The target is a pentatricopeptide repeat-containing protein from Adineta ricciae.

Target sequence: MAVSFVVPFRLVKSHYYTIMRTIVSSPQLNIELEMRRLNQKKQFTKTLDLFDKHQNHGTLTDRIIVQALKACTQLGSLERGQNIHKKLSSQLKNDIYVQTSLIHFYSKFALFV

Starting minibinder: MLVEFALALAEQGVENAKNIPNEEERAFLFYPILKDVIRLAEALEDDDDDPLRKQLRKPFEDVAEEIYEEIEDYIEDNDIDFEEFEERAEDF

The two are predicted to dock like this:
Amino acid sequence: MAVSFVVPFRLVKSHYYTIMRTIVSSPQLNIELEMRRLNQKKQFTKTLDLFDKHQNHGTLTDRIIVQALKACTQLGSLERGQNIHKKLSSQLKNDIYVQTSLIHFYSKFALFV
Amino acid sequence: MLVEFALALAEQGVENAKNIPNEEERAFLFYPILKDVIRLAEALEDDDDDPLRKQLRKPFEDVAEEIYEEIEDYIEDNDIDFEEFEERAEDF
Repeated sequence: MAVSFVVPFRLVKSHYYTIMRTIVSSPQLNIELEMRRLNQKKQFTKTLDLFDKHQNHGTLTDRIIVQALKACTQLGSLERGQNIHKKLSSQLKNDIYVQTSLIHFYSKFALFV
Repeated sequence: MLVEFALALAEQGVENAKNIPNEEERAFLFYPILKDVIRLAEALEDDDDDPLRKQLRKPFEDVAEEIYEEIEDYIEDNDIDFEEFEERAEDF
């Protein structure tokens, strides 16, 4: 399967329309799209560099955290992913998409450390 | 241990996913968790020298079984088979 987070057609039309309007009006969503693009090109270090710059100056959303954790998983960076997990707000810790990403992240390291 | 942490997160994720009212979204969110939990349960079976790992296999199997029951409900309600479910879930 090529890319699980590229969503050209899988969304219901009204949901897709809402997402597109949000993209135009939100700088945090623009950062998420760039992180997704970098991850799709397997430029995971650049994804985390962008994340580091954003977290100093912007709001962290579940979509941004998901992309950062994907990069940590692919890079094998246990320390970076644990640091992200530790700093999550309680709302983000209970977000199901963040939780799914965390489960996958830790499952990659669970038996090797 | 990281494996105990992974188990706790999987258990929490399953409980949180149950609160999602949309059956399809719930089933599709369960699927990646199921794959990771099965992989860990199978890997724990291969380590016969660590009694803690042997003790942890059963809880992962229990989580996998719970998740599978939720996915099976979706499959039955939609009159599909598991292969079609996997295709839909991979596209999610």

All structures and binding outcomes here are computational predictions, and none has been confirmed by measurement.

## Round 1: F5M

F5M changes a residue in the binder's first helix that rests against target H85 and Y106. In this variant, predicted recognition of the target is greatly improved over the starting design. M5 keeps both partners, and binder A6 now also meets Y106. The slimmer, flexible methionine may let the helix settle closer than the ring allows. This variant becomes the template, the best design so far, on which further changes are made and judged.

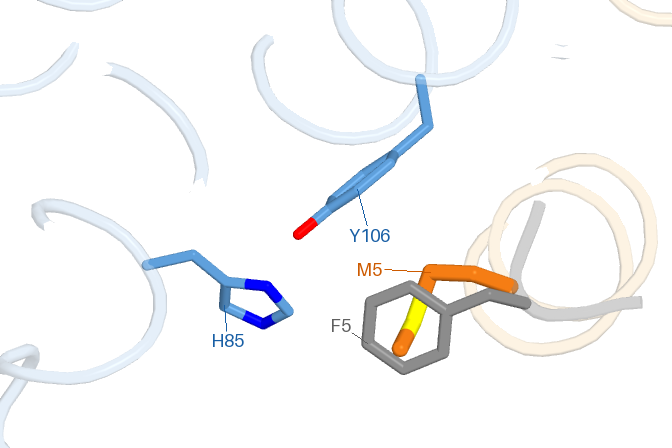
F5M beside target H85 and Y106, with the old side chain gray, the new one orange and target residues blue. These views use one predicted model apiece and draw its polar contacts as dashes; a bond that most other predictions lack is treated as absent in the text.

## Round 2: D36E

D36E lengthens an acidic side chain in the second helix that hydrogen-bonds to target H104 and lies against H104 and S107. Applied to the template, it is predicted to yield a much looser binder. E36 bonds to both residues and reaches target I103, while binder L9 gains I103 and binder N16 bonds to the target backbone at N94. However, binder A6 leaves target Y106, and binder E25 loses its bond to target Y97. The extra length may shift the whole binder, outweighing the local gains. The template keeps D36.

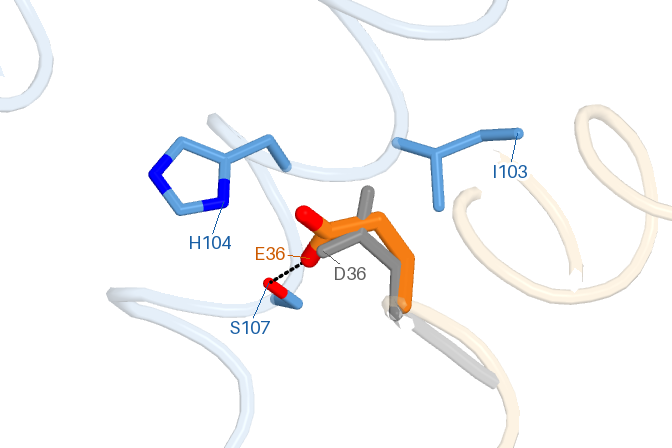
D36E with target I103, H104 and S107, the old binder laid onto the new pose.

## Round 3: L9F/E25H

L9F/E25H replaces a first-helix leucine touching target L102 and Y106, and the second-helix glutamate bonded to target Y97. Binding is estimated to diminish sharply. The variant cannot be placed reliably on the target, so its contacts are unknown. Crowding by the phenylalanine ring and loss of the glutamate's bond are both plausible causes, and neither change is kept.

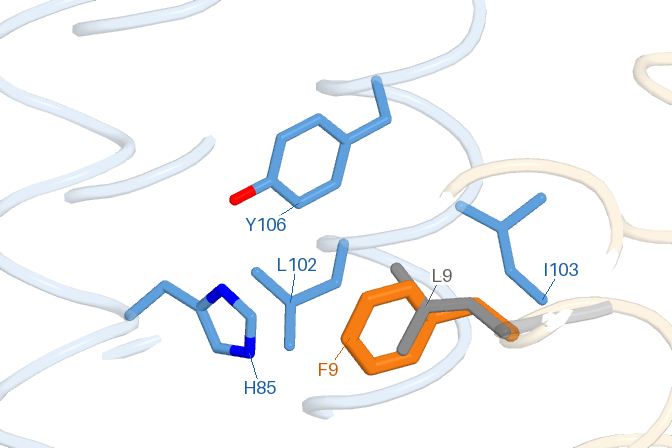
L9F with target H85, L102, I103 and Y106.

## Round 4: I75V

I75V trims a third-helix residue that has no lasting contact with the target. If it is applied, binding is expected to stay about flat. V75 also stays out of the interface, which probably explains why the missing carbon matters so little. The template retains I75.

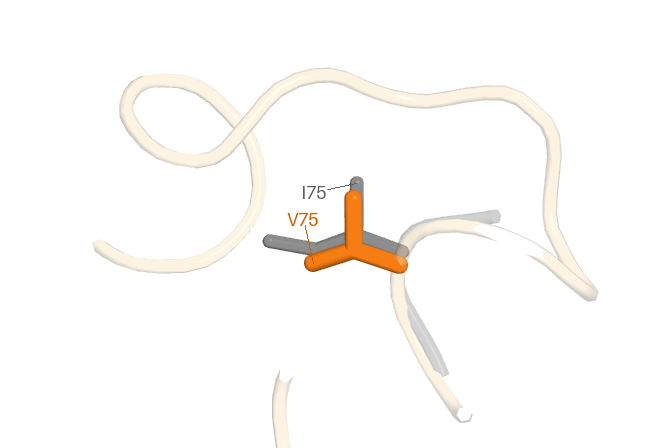
I75V, with no target residue near enough to be drawn.

## Round 5: A6G

A6G removes the first-helix methyl group that sits against target Y106. In the prediction, this variant looks like a far worse binder than the template. G6 only grazes Y106, binder M5 loses target H85, and binder R39 comes near the likewise positive target K108. The methyl probably fills a small space, and glycine may also make the helix less stable. A6 stays.

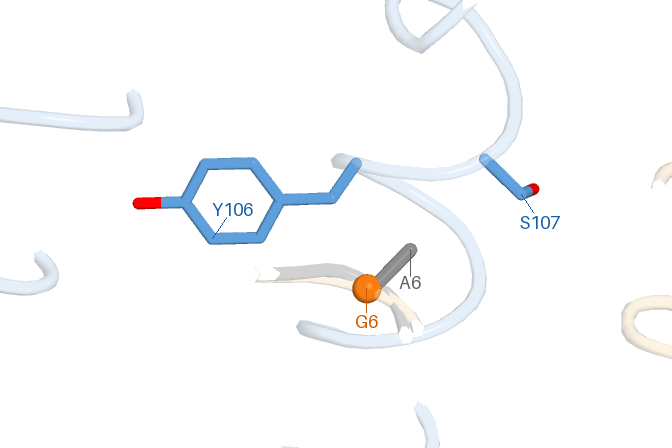
A6G with target Y106 and S107.

## Round 6: L2N/L9H

The binder is altered by L2N/L9H in its first helix, where L2 touches target L78, Y106 and F109, and L9 touches target L102 and Y106. Its modelled grip is thereby greatly loosened, and no dependable bound arrangement emerges. Polar side chains probably suit this oily, aromatic patch poorly, although the share of each change is unknown. Both leucines remain.

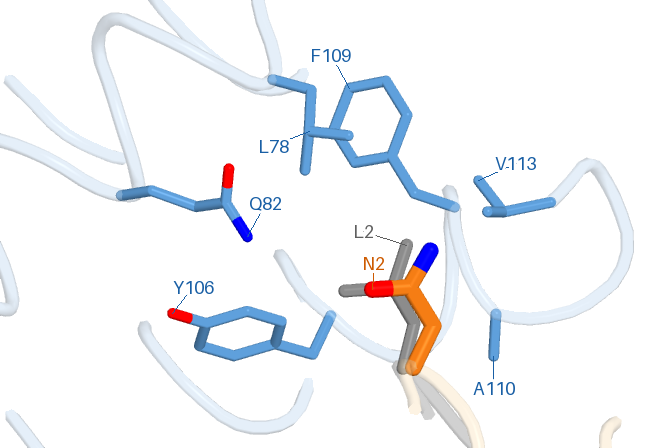
L2N with target L78, Y106, F109 and their neighbours, the variant laid onto the template's pose.

## Round 7: I20Y/D36N

I20Y/D36N enlarges a loop residue lying on target I96 and neutralizes the aspartate bonded to target H104. In this variant, computed recognition is far poorer than in the template. Its position on the target is too uncertain to assign contacts. The tyrosine could be too bulky, or H104 could prefer a charged partner. The template is unchanged.

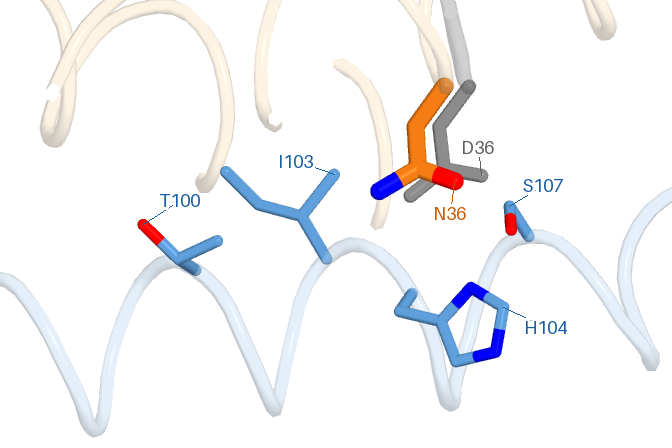
D36N with target T100, I103, H104 and S107.

## Round 8: N16H

N16H replaces a first-helix asparagine that hydrogen-bonds to target Q99. The change is predicted to yield a binder roughly equivalent to the template. H16 preserves that bond, adds one to the backbone of target N94 and leans on target I96. The contacts do not explain why these additions bring no gain. The change is not adopted.

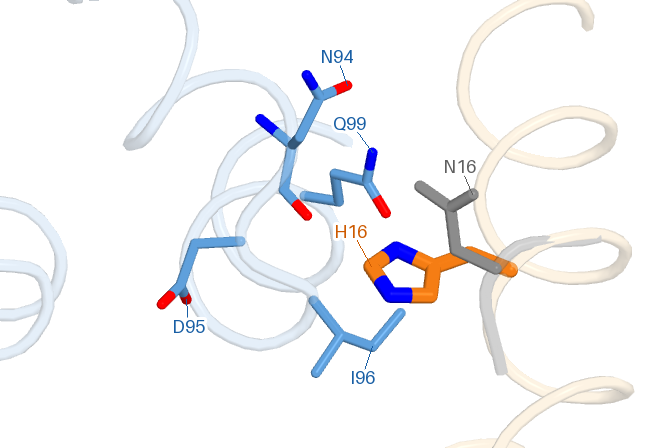
N16H with target N94, D95, I96 and Q99.

## Round 9: E25Y/L40M

E25Y/L40M alters the second helix, where E25 bonds to target Y97 and L40 lies against target S107 and L111. The pair is estimated to diminish binding. Y25 still bonds to Y97, and M40 keeps the leucine's partners while adding target A110, but binder D36 slips off target S107. Either replacement might disturb the seating of the helix, and both are dropped.

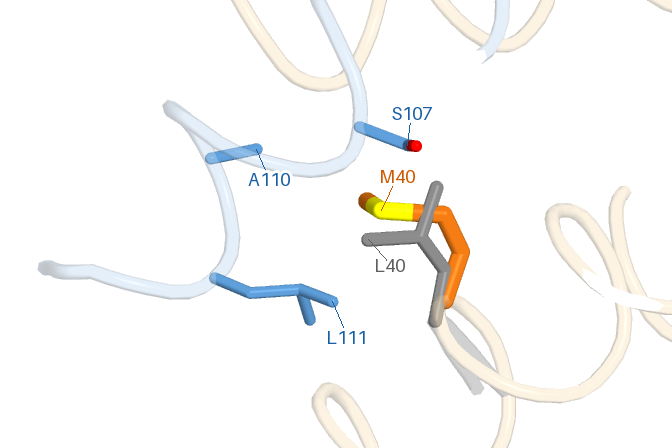
L40M with target S107, A110 and L111.

## Round 10: A10Q/R39T

A10Q/R39T changes a first-helix alanine that just brushes target I103, and a second-helix arginine that bonds to both the backbone and side chain of target S107. With these changes, predicted binding goes down steeply, and the complex has no well-defined structure. Threonine is probably too short to reproduce the arginine's bonds, while glutamine may press a polar group against I103. Either could be responsible, and neither is carried forward.

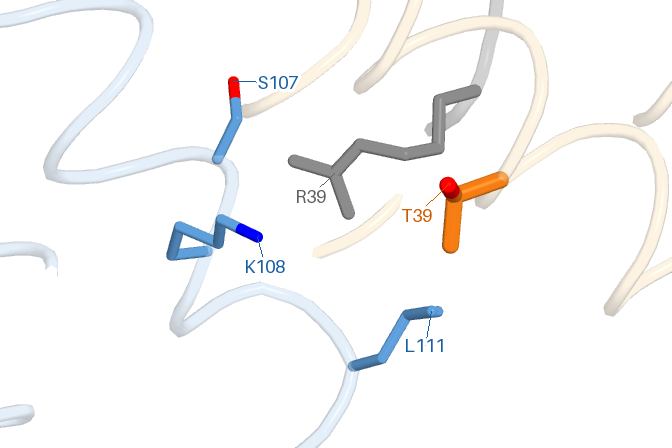
R39T with target S107, K108 and L111.

## Round 11: E25L

E25L puts a nonpolar side chain in place of the glutamate bonded to target Y97. As modelled, the variant looks like a worse binder than the template. L25 cannot form that bond and hardly reaches Y97. The loss likely accounts for the decline, despite a new bond from binder N16 to the backbone of target N94. E25 is retained.

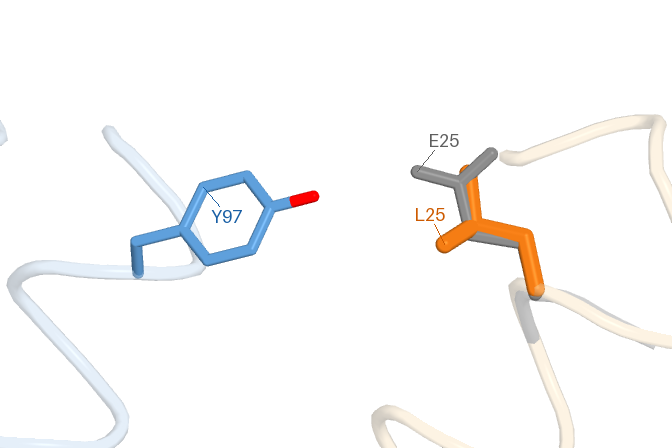
E25L with target Y97, the old binder laid onto the new pose.

## Round 12: L9K/L44W

The binder is altered by L9K/L44W, replacing the leucine on target L102 and Y106 and a second-helix leucine on target L111. Its predicted grip is much loosened, leaving no trustworthy picture of the interface. Burying lysine's charge would probably be costly, and tryptophan may be too large, but these effects cannot be separated. The template stands.

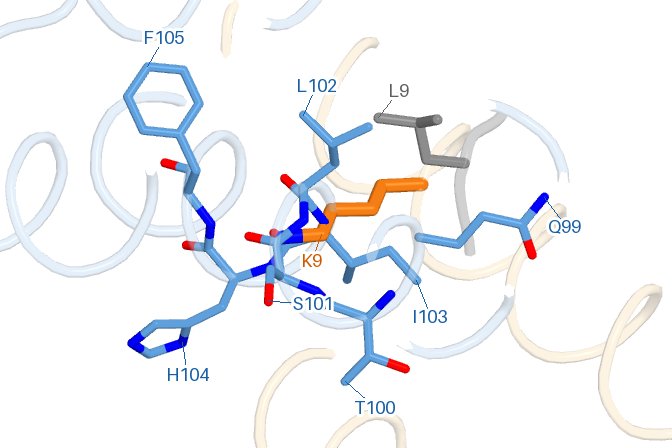
L9K with target Q99 through F105, the variant laid onto the template's pose.

## Round 13: E25D/D36A

E25D/D36A shortens the acid bonded to target Y97 and removes the carboxylate bonded to target H104. Predicted recognition is much poorer than in the template, and where the variant would sit is unresolved. The pair may weaken polar attachment at separate points along the second helix, since D25 has less reach and the A36 side chain cannot hydrogen-bond. Both changes are set aside.

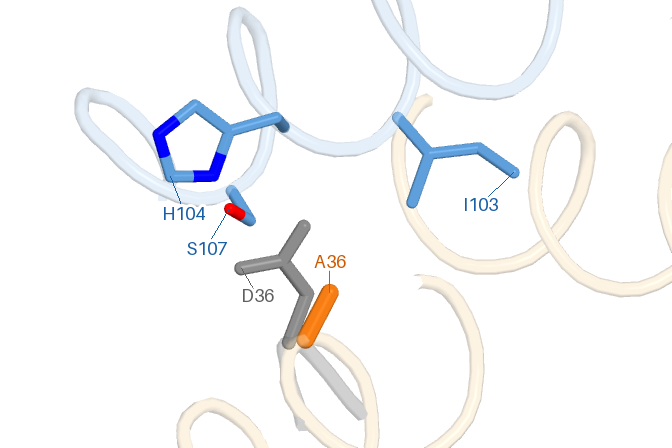
D36A with target I103, H104 and S107, the variant laid onto the template's pose.

## Round 14: L9V/I20V

L9V/I20V shrinks the leucine on target L102 and Y106 and the loop isoleucine on target I96. Together, the changes are computed to yield a far looser binder. V9 keeps Y106 but trades L102 for target I103, which binder A10 now also meets. V20 has no stable partner, and binder E25 loses its bond to target Y97. Nonpolar character alone seems insufficient, with length or shape mattering at one or both sites. Neither valine is kept.

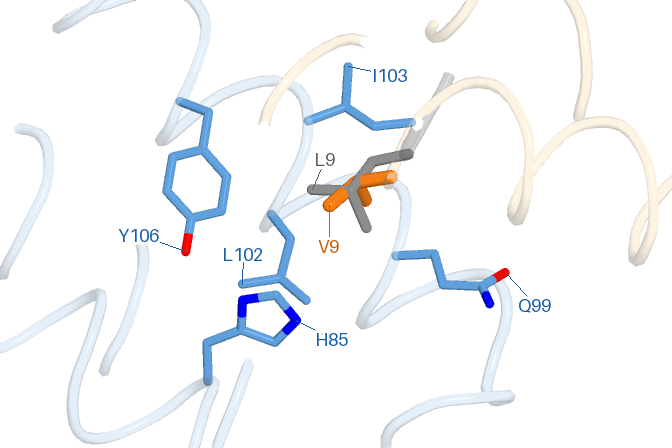
L9V with target H85, Q99, L102, I103 and Y106.

## Round 15: A10V

A10V enlarges the alanine that only skims target I103. The change is estimated to boost binding. V10 now rests against I103, probably filling a small nonpolar gap. Binder N16 also gains a bond to the backbone of target N94, while binder R39 moves near the positive charge of target K108. The F5M/A10V design becomes the template.

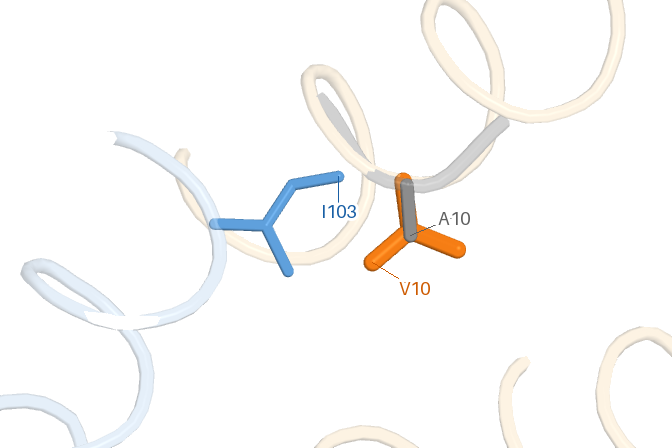
A10V with target I103.

## Round 16: N16T/L29H

N16T/L29H replaces the asparagine bonded to target Q99 and the N94 backbone, and a second-helix leucine lying on target I96 and Y97. If both are applied, binding is predicted to go up. T16 gives up N94, keeps the Q99 bond and nestles against I96 and Q99, while H29 retains the leucine's partners. Each new side chain combines polarity with a surface for packing, which may suit this mixed patch, but neither can be credited alone. Both join the template.

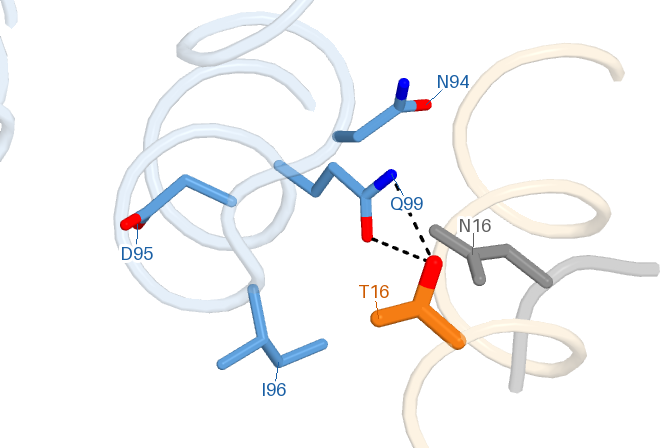
N16T with target N94, D95, I96 and Q99.

## The resulting design

The best design overall is F5M/A10V/N16T/L29H. It is predicted to bind far better than the starting design, and its interface is modelled with confidence.

Final sequence: MLVEMALALVEQGVETAKNIPNEEERAFHFYPILKDVIRLAEALEDDDDDPLRKQLRKPFEDVAEEIYEEIEDYIEDNDIDFEEFEERAEDF

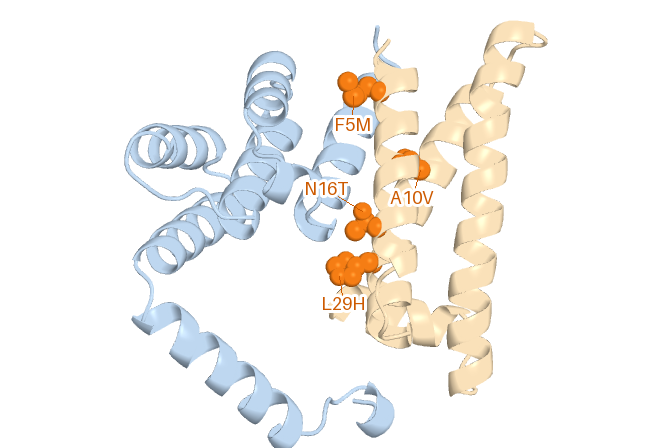
The final complex, with the target pale blue, the binder pale orange and side chains that differ from the start as orange spheres.

## What the target wants

The predictions favor a closely fitted nonpolar face on the binder's first helix. L2 covers target Y106, F109 and A110, methionine is preferred to phenylalanine at position 5 beside target H85 and Y106, and valine to alanine at position 10 against target I103. Position 6 does much better with alanine than glycine. Leucine is the safest choice at position 9, by target L102 and Y106, although every replacement there comes paired with another change.

Along the second helix, the predictions favor keeping the short acid D36 at target H104, the long hydrogen-bond donor R39 at target S107, and nonpolar L40 at target L111. Of these, only D36 is tested alone. Near target I96, Y97 and Q99, binder T16 and H29 are favored as a pair. Glutamate is preferred to leucine at binder position 25, though its Y97 bond is not among the final design's contacts.

The predictions argue against lengthening binder D36 and, less directly, against removing its charge or putting polar groups on the nonpolar face of the first helix. Extra contacts alone are a poor guide, especially when they come at the cost of existing ones elsewhere in the interface.